# A nanobody against a Marinagarivorans ferredoxin

The target is the ferredoxin component of 3-phenylpropionate/trans-cinnamate dioxygenase from Marinagarivorans.

Target sequence: MAFYALAKTNELTEGFKRSIKLPSIAVLIFVHENELYIIEDRCPHMDIPLVTGTLEASGDEGAIRCRAHGIAFNLATGKAEGMWADTLNCLNAFVPVYRDYTVGIDIDDADEDRE

Starting nanobody, numbered sequentially rather than by an antibody scheme: QVQLQESGGGLVQAGGSLRLSCAASGSTSGIYYLGWYRQAPGKQRELVAHSFRGGNTDYADSVKGRFTISRDNAKNTVYLQMNSLKPEDTAVYYCNALARLSSGRYRLYWGQGTQVTVSS

The two are predicted to dock like this:
Amino acid sequence: MAFYALAKTNELTEGFKRSIKLPSIAVLIFVHENELYIIEDRCPHMDIPLVTGTLEASGDEGAIRCRAHGIAFNLATGKAEGMWADTLNCLNAFVPVYRDYTVGIDIDDADEDRE
Amino acid sequence: QVQLQESGGGLVQAGGSLRLSCAASGSTSGIYYLGWYRQAPGKQRELVAHSFRGGNTDYADSVKGRFTISRDNAKNTVYLQMNSLKPEDTAVYYCNALARLSSGRYRLYWGQGTQVTVSS
Repeated sequence: MAFYALAKTNELTEGFKRSIKLPSIAVLIFVHENELYIIEDRCPHMDIPLVTGTLEASGDEGAIRCRAHGIAFNLATGKAEGMWADTLNCLNAFVPVYRDYTVGIDIDDADEDRE
Repeated sequence: QVQLQESGGGLVQAGGSLRLSCAASGSTSGIYYLGWYRQAPGKQRELVAHSFRGGNTDYADSVKGRFTISRDNAKNTVYLQMNSLKPEDTAVYYCNALARLSSGRYRLYWGQGTQVTVSS
């Protein structure tokens, strides 16, 4: 398990968005509708970066829409909206880890076996 | 949900002092930090100070030595003592909180803002 810093806590205001390449994965950290999200920066459909997508309101929940084919993913559940829900994998979401001045994630670089 | 209510803003001459207060209410057990941001006309909202749960603080460079954040955990209230005020401190000051929800997600909360105007 290794900690990767993604942002300073003082950057966490509405509209903040950053894509970070880590050794095995790219992650997207952003604030949308006053909630912090950390997801893999990869659209489940065709692996294009989600940083180029559009953040939208979706009822009480937000959505991110992939640029390539316009597929939207619900930010609360990670599921694709509409007919794509049963076909595509969900967004890969990460739990934020706060260390006073820094927010990041813990990733197991040995890959599997962690719960 | 967390509700934040600011007070203490106003008009003051340069070199003067003001003390802002922000009371947090509602579901406050998940609050990780409380603090203050400010926004001047035509500028982006910027950090002024954070008070973290563990007692550490963070300040913008422009206010270090002049502003002091403090916290009364029994009242879920954070204070900003602003001394040696300058015209460039004129802004709307927003109380801000970051809290972990029961879902495990983190949410930012903002007060409605209080105007601080520093006249020369």

None of these binders has been made or tested; their structures and binding effects are all predictions.

## CDR1, CDR2 and the target's Tyr101

What G54D with D58E does, basically, is reduce predicted binding. In the starting design, our first template, the binder's Gly54 has no steady partner, while its CDR2 neighbor Asp58 rests against the target's Tyr101. The mutations add a negative charge and lengthen an acidic side chain. The variant cannot be placed reliably on the target, so its contacts cannot explain the loss, and the template stands.

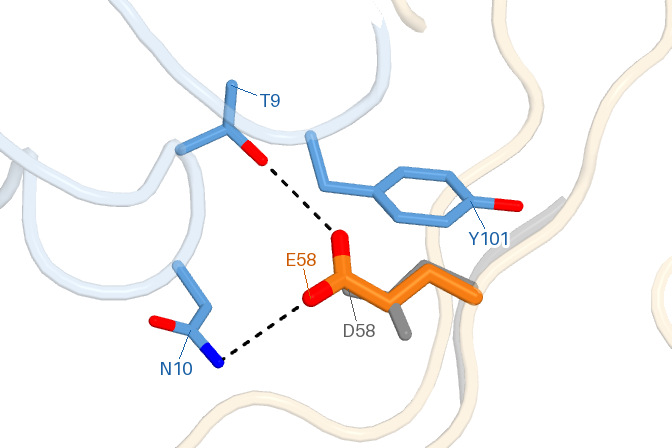
D58E near the target's Thr9, Asn10 and Tyr101, with the old side chain gray, the new one orange and target residues blue. In every panel, a dashed line is a polar contact in that particular model; the text goes by what most predictions agree on, which may be fewer bonds.

Consider G30N with D58E. Relative to the template, predicted affinity is lowered. The binder's Gly30, in CDR1, makes no lasting target contact, and Asp58 is again changed where it meets the target's Tyr101. No dependable pose emerges, and the pair is dropped. Both variants so far share D58E, but each also replaces a flexible glycine, so we cannot blame the glutamate.

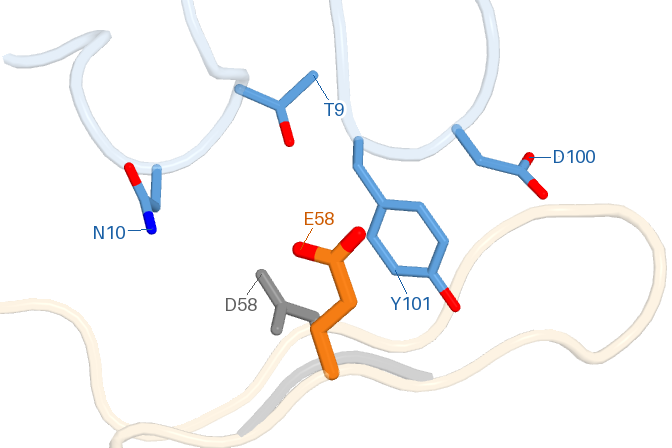
D58E laid onto the template's pose, with the target's Thr9, Asn10, Asp100 and Tyr101.

A note on F52T with R105N: a predicted loss of affinity. The binder's Phe52 lies against the target's Asp100 and Tyr101, and Arg105, in CDR3, forms a salt bridge with the target's Glu35. Threonine offers less surface than a phenyl ring, and asparagine has no charge to pair with glutamate. Either could matter, though the variant's pose is too uncertain to tell. The template is unchanged.

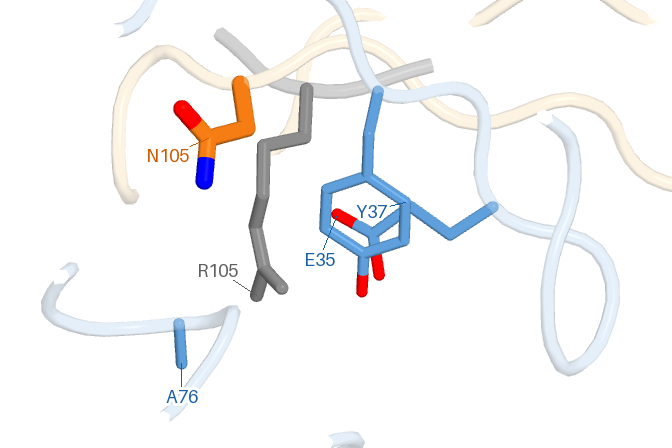
R105N with the target's Glu35, Tyr37 and Ala76.

The Y32L, G54D variant looks like a large improvement in predicted binding. The binder's Tyr32 sits against the target's Tyr98 and hydrogen-bonds to the side chain and backbone of its Asp100; Leu32 keeps only the Tyr98 contact. Where glycine had no steady partner, the binder's Asp54 now hydrogen-bonds to the target's Tyr101. Elsewhere, the binder's Phe52 and Asn56 let go of Asp100, and its Leu98 leaves Tyr98.

One reading is that engaging the target's Tyr101 is worth more than holding its Asp100, and a carboxylate is a good partner for a tyrosine hydroxyl. Still, G54D also appears in a losing pair, and neither mutation can take the credit alone. This variant becomes the template.

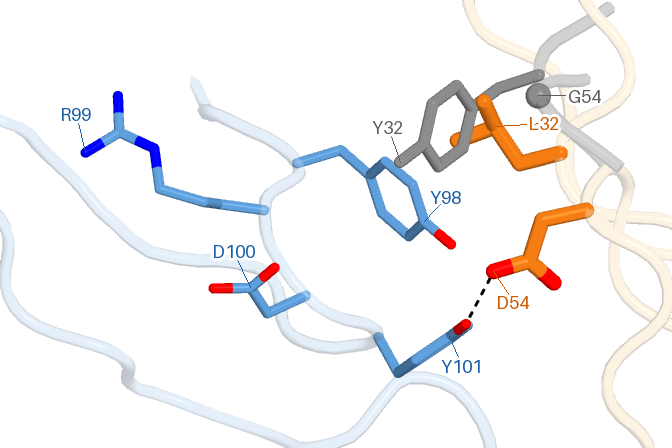
Y32L and G54D with the target's Tyr98, Arg99, Asp100 and Tyr101.

## Around the target's Thr9, Leu12 and Glu35

What Y33T with L98S does is sharply reduce predicted binding. The binder's Tyr33 leans on Thr9 in a target helix, while its Leu98, in CDR3, only grazes the target's Leu12. Both replacements are small and polar, so they may remove packing at the interface or within the nanobody. That remains an inference, since the variant has no trustworthy pose. Neither mutation is kept.

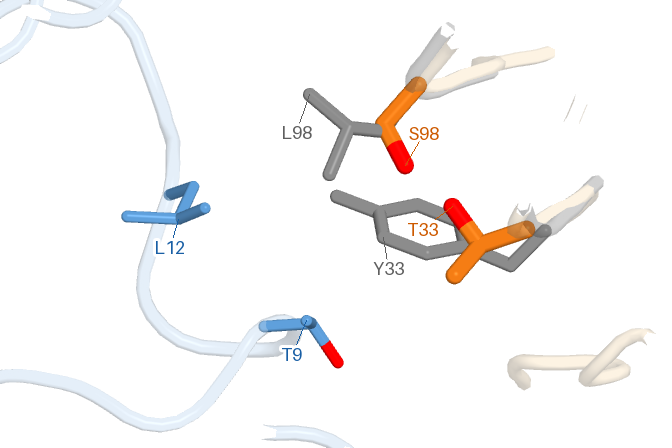
Y33T and L98S laid onto the template's pose, with the target's Thr9 and Leu12.

Consider F52Y with L108V. Predicted affinity falls far below that of the template, which we retain. The binder's Phe52 contacts the target's Tyr101. Its Leu108 nestles among the target's Leu12, Thr13, Val31 and Asn34, and shares a backbone hydrogen bond with Asn34. Valine is shorter and may not reach across this partly hydrophobic patch, while tyrosine brings a hydroxyl that needs room and a partner. The complex is too uncertain to separate these effects.

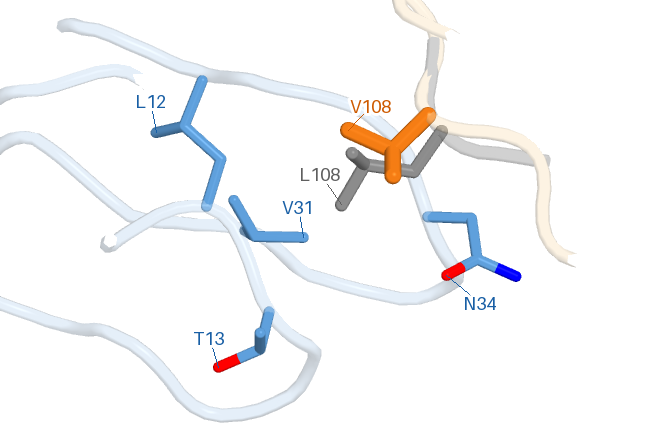
L108V with the target's Leu12, Thr13, Val31 and Asn34.

A note on D58S with R105P: a large predicted loss of affinity. In this template the binder's Asp58 merely brushes the target's Asn10, whereas Arg105 still pairs with the target's Glu35. Proline removes that positive charge and constrains the backbone right beside the binder's Tyr106, which hydrogen-bonds to the target's main chain. This is a plausible cause, but there is no reliable pose, and D58S may contribute. The template stays.

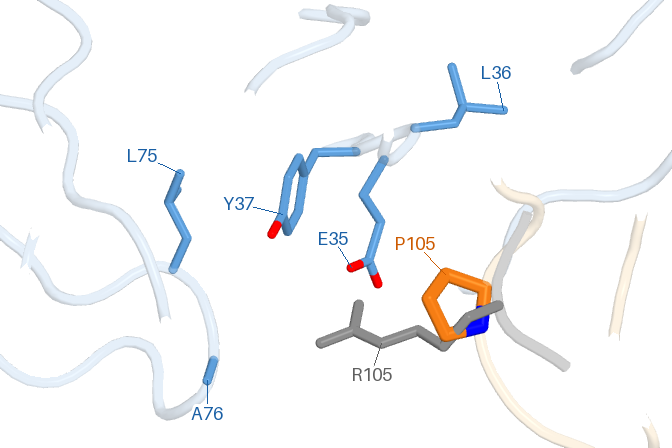
R105P laid onto the template's pose, with the target's Glu35, Leu36, Tyr37, Leu75 and Ala76.

## CDR1 and CDR3 around the target's Tyr98

The Y33W, Y106L variant looks like a large step backward in predicted binding. The binder's Trp33 keeps tyrosine's contact with the target's Thr9 and also reaches its Tyr98. In the template, the binder's Tyr106 lies across the target's Leu36, Pro96 and Tyr98, with a backbone hydrogen bond to Leu36. Leu106 preserves most of this but trades Tyr98 for the target's Val103.

The contacts alone do not explain so large a drop. Perhaps this surface prefers a flat ring at binder position 106, or tryptophan fits awkwardly at 33. Both mutations are left behind.

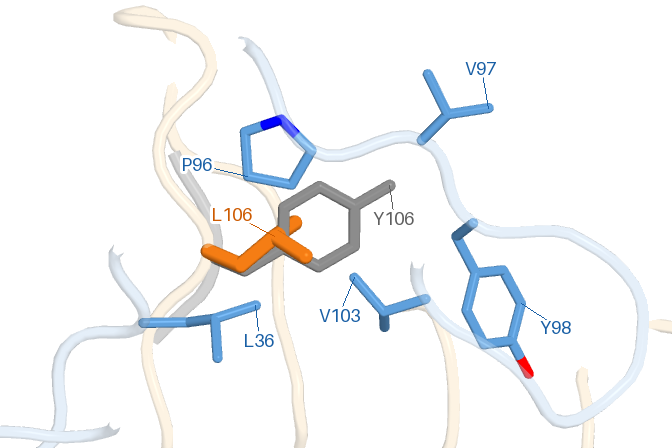
Y106L with the target's Leu36, Pro96, Val97, Tyr98 and Val103.

What L32Y with Y33F does is greatly weaken predicted binding. The binder's Leu32, which touches the target's Tyr98, reverts to tyrosine, while its Tyr33, against the target's Thr9, loses only a hydroxyl. Modest as this sounds, no convincing pose remains. The smaller side chain at 32, the hydroxyl at 33 or both may be important, and the template keeps them.

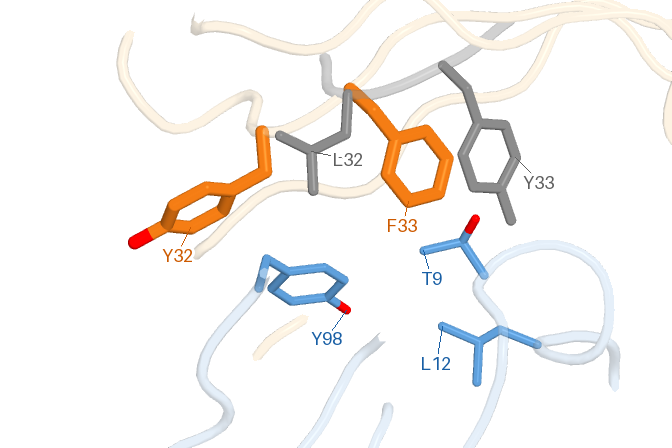
L32Y and Y33F with the target's Thr9, Leu12 and Tyr98.

Consider L32Y with Y106D. Relative to the template, modelled affinity is much lower. The binder's Tyr32 touches the target's Tyr98, as leucine does. Its Asp106 keeps the backbone bond to the target's Leu36 and both touches and hydrogen-bonds to Tyr98, but gives up the ring's packing against Leu36 and Pro96.

The pose also shifts. The binder's Tyr33 and Phe52 leave the target's Thr9 and Tyr101, while its Leu47, Leu98 and Arg105 pick up the target's Tyr101, Tyr98 and Tyr37, respectively. New contacts need not mean a better fit: a charge on this largely nonpolar patch is probably costly, although L32Y may share the blame. The template holds.

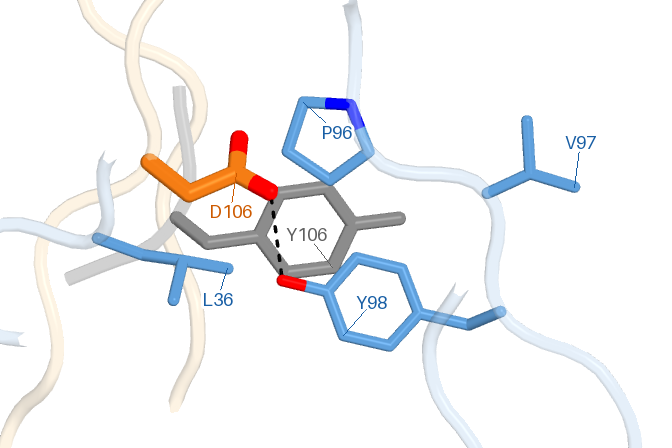
Y106D with the target's Leu36, Pro96, Val97 and Tyr98.

A note on D58E with Y106F: a predicted gain in affinity. The binder's Phe106 retains the backbone bond to the target's Leu36 and the packing against Leu36, Pro96 and Tyr98, and now also meets Val97 and Val103. The binder's Glu58 only skims the target's Thr9 and Asn10, much as aspartate skims Asn10.

A ring without a hydroxyl may settle more fully into this hydrophobic surface. The contacts thus point toward Y106F, although no variant isolates it. Both mutations enter the new template, joining Y32L and G54D.

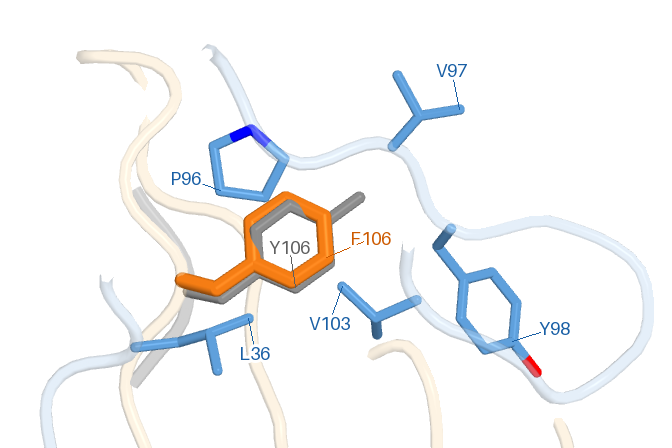
Y106F with the target's Leu36, Pro96, Val97, Tyr98 and Val103.

## CDR3 along the target's Asn34 and Glu35

The Y33V, L108N variant looks like a major step backward in predicted binding. In the new template, the binder's Tyr33 both rests on the target's Thr9 and hydrogen-bonds to its backbone, a bond that valine's side chain cannot make. The binder's Leu108 fits against the target's Leu12, Val31 and Asn34. Asparagine is roughly the same size but polar, and probably a poor partner for the hydrophobic residues there. The variant has no clear pose and is set aside.

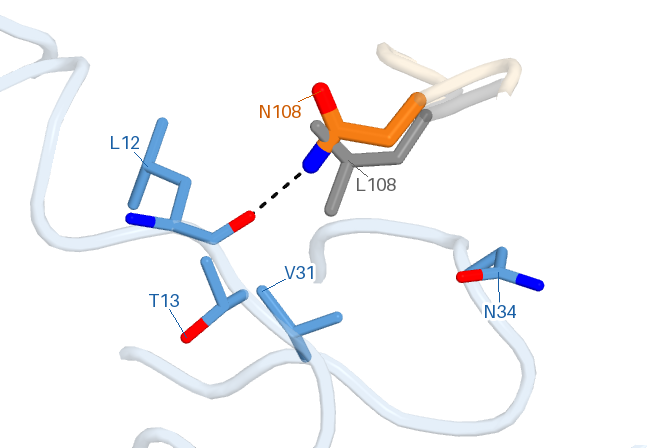
L108N with the target's Leu12, Thr13, Val31 and Asn34.

What R105I with L108V does is cut predicted binding severely. Isoleucine cannot reproduce the salt bridge from the binder's Arg105 to the target's Glu35, and valine shortens the side chain facing the target's Leu12 and Val31. The new contacts cannot be read with confidence, but it seems that hydrophobic character alone cannot serve both CDR3 positions. We keep the template.

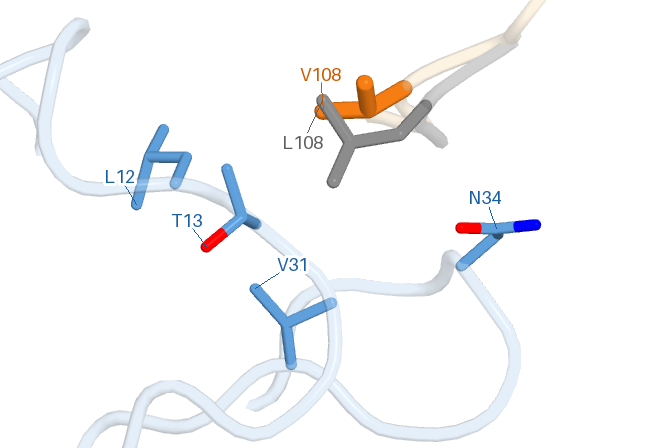
L108V laid onto the template's pose, with the target's Leu12, Thr13, Val31 and Asn34.

Consider F52R with R105N. Expected affinity is far lower than the template's. The binder's Phe52 now contacts both Thr9 and Tyr101 of the target, and arginine replaces its ring with a flexible, charged chain. Meanwhile, binder position 105 loses the charge that pairs with the target's Glu35. Net charge is unchanged, a reminder that the location of a charge can matter more than the total. No reliable pose results, and neither mutation goes forward.

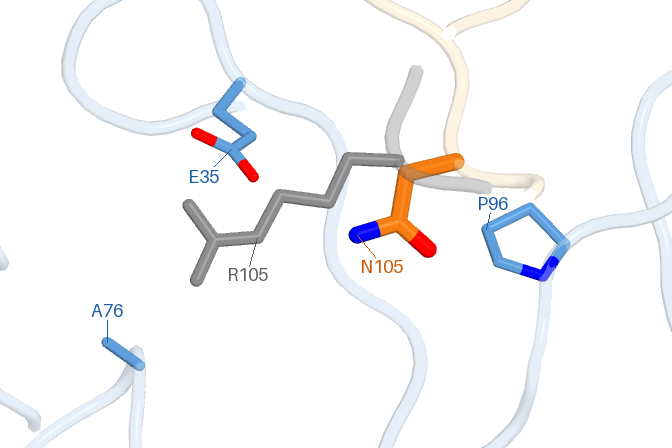
R105N laid onto the template's pose, with the target's Glu35, Ala76 and Pro96.

A note on R100K with L108S: a steep predicted loss of affinity. The binder's Arg100 hardly reaches the target's Val95, and lysine preserves its charge. Serine at 108 is the more drastic change, removing most of the side chain that meets the target's Leu12, Val31 and Asn34. It is the likelier cause, though a paired change with an uncertain pose cannot prove that. The template remains.

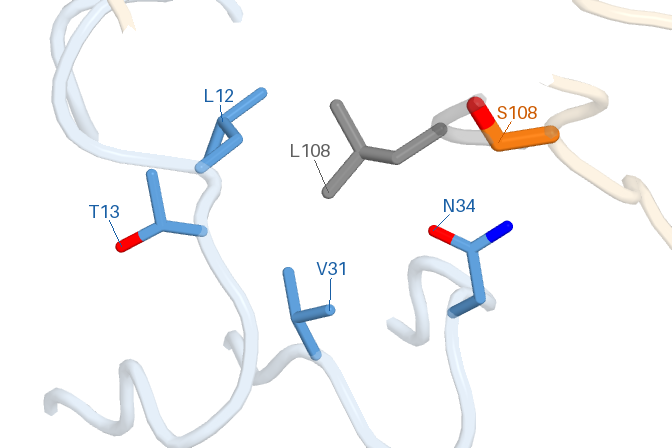
L108S with the target's Leu12, Thr13, Val31 and Asn34.

## The target's Tyr101 and its Thr9 to Thr13 stretch

The F52S, E58D variant looks like a step backward in predicted binding. The binder's Ser52 loses the ring's packing against the target's Thr9 and Tyr101 and instead hydrogen-bonds to Tyr101 through its own backbone. Its Asp58 settles against Tyr101, where glutamate only grazes Thr9 and Asn10.

Nearby binder residues rearrange. His50 moves from the target's Asn10 to Tyr101, Tyr37 leaves the target's Thr13 and takes over Tyr33's bond to the Thr9 backbone, and Tyr33 gains contact with the target's Tyr98. These adjustments apparently fail to make up for the lost ring, the shorter acid or both, so the template is kept.

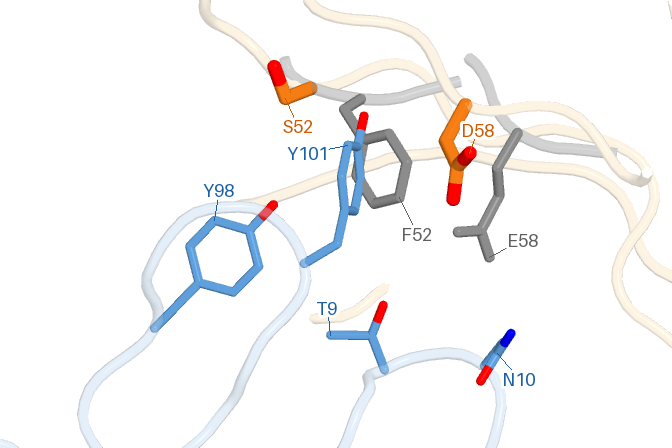
F52S and E58D with the target's Thr9, Asn10, Tyr98 and Tyr101.

What L98V with R100V does, basically, is leave predicted binding about where it was. The binder's Leu98 and Arg100 make only glancing contact with the target's Leu12 and Val95, respectively, and neither valine finds a steady partner. The binder's Tyr33 gains the target's Tyr98, while its Leu108 loses the target's Leu12. Both mutated positions appear peripheral enough to tolerate valine. With no advantage to carry forward, the template stays.

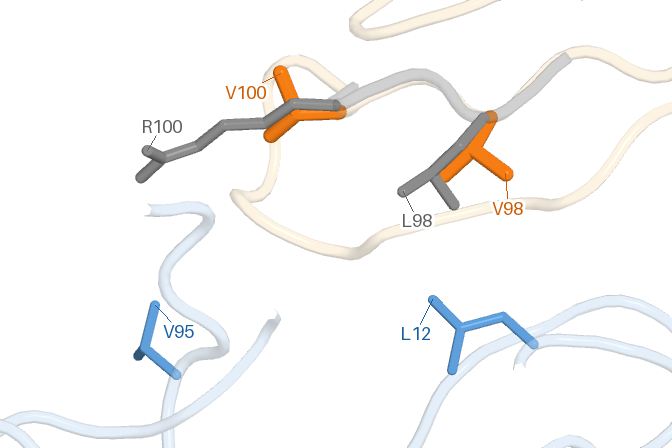
L98V and R100V with the target's Leu12 and Val95.

Consider Y33M with L108T. Relative to the template, predicted affinity is greatly lowered. Methionine lacks the ring and hydroxyl of the binder's Tyr33, which engages the target's Thr9. Threonine is shorter and more polar than the leucine facing the target's Leu12 and Val31. The variant cannot be positioned with confidence, so lost packing is only an inference, and it is not adopted.

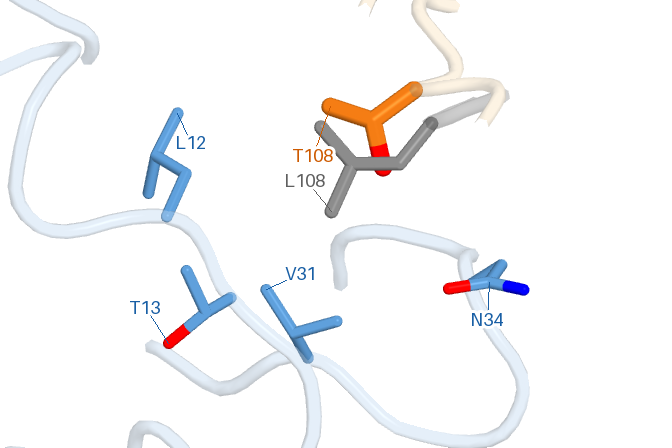
L108T laid onto the template's pose, with the target's Leu12, Thr13, Val31 and Asn34.

## The whole interface

The best design carries Y32L, G54D, D58E and Y106F. It is predicted to bind far better than the starting nanobody, and its interface is modelled with confidence.

Final sequence: QVQLQESGGGLVQAGGSLRLSCAASGSTSGILYLGWYRQAPGKQRELVAHSFRDGNTEYADSVKGRFTISRDNAKNTVYLQMNSLKPEDTAVYYCNALARLSSGRFRLYWGQGTQVTVSS

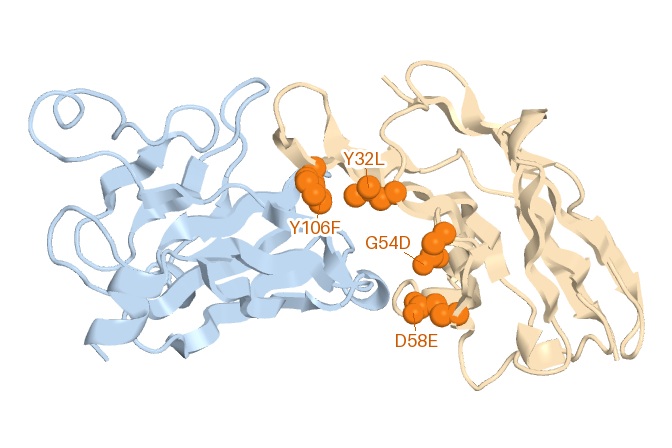
The final complex, with the target pale blue, the binder pale orange and side chains that differ from the start as orange spheres.

The predictions favor a CDR3 that pairs its backbone with the target's Leu36 and Asn34 through binder positions 106 and 108. At 106, the best design has a nonpolar aromatic ring spanning the target's Leu36, Pro96, Val97, Tyr98 and Val103. At 108, leucine is favored against the target's Leu12 and Val31. The binder's Arg105 and Arg107 supply positive charge for the target's Glu35, and its framework Trp110 meets the target's Thr13 and Asn34, though positions 107 and 110 are never varied.

In the other loops, the predictions favor leucine at 32 against the target's Tyr98, tyrosine at 33 on its Thr9, and phenylalanine at 52 between its Thr9 and Tyr101. The binder's Asp54 and Asn56 give Tyr101 polar partners, while binder positions 58, 98 and 100 contribute little direct contact.

The predictions argue against shortening Leu108 or making it polar, removing the charge at 105, losing the ring at 106, or replacing Tyr33 or Phe52. Every variant with such a change is predicted to bind less well, but because all mutations come in pairs, each preference remains an inference.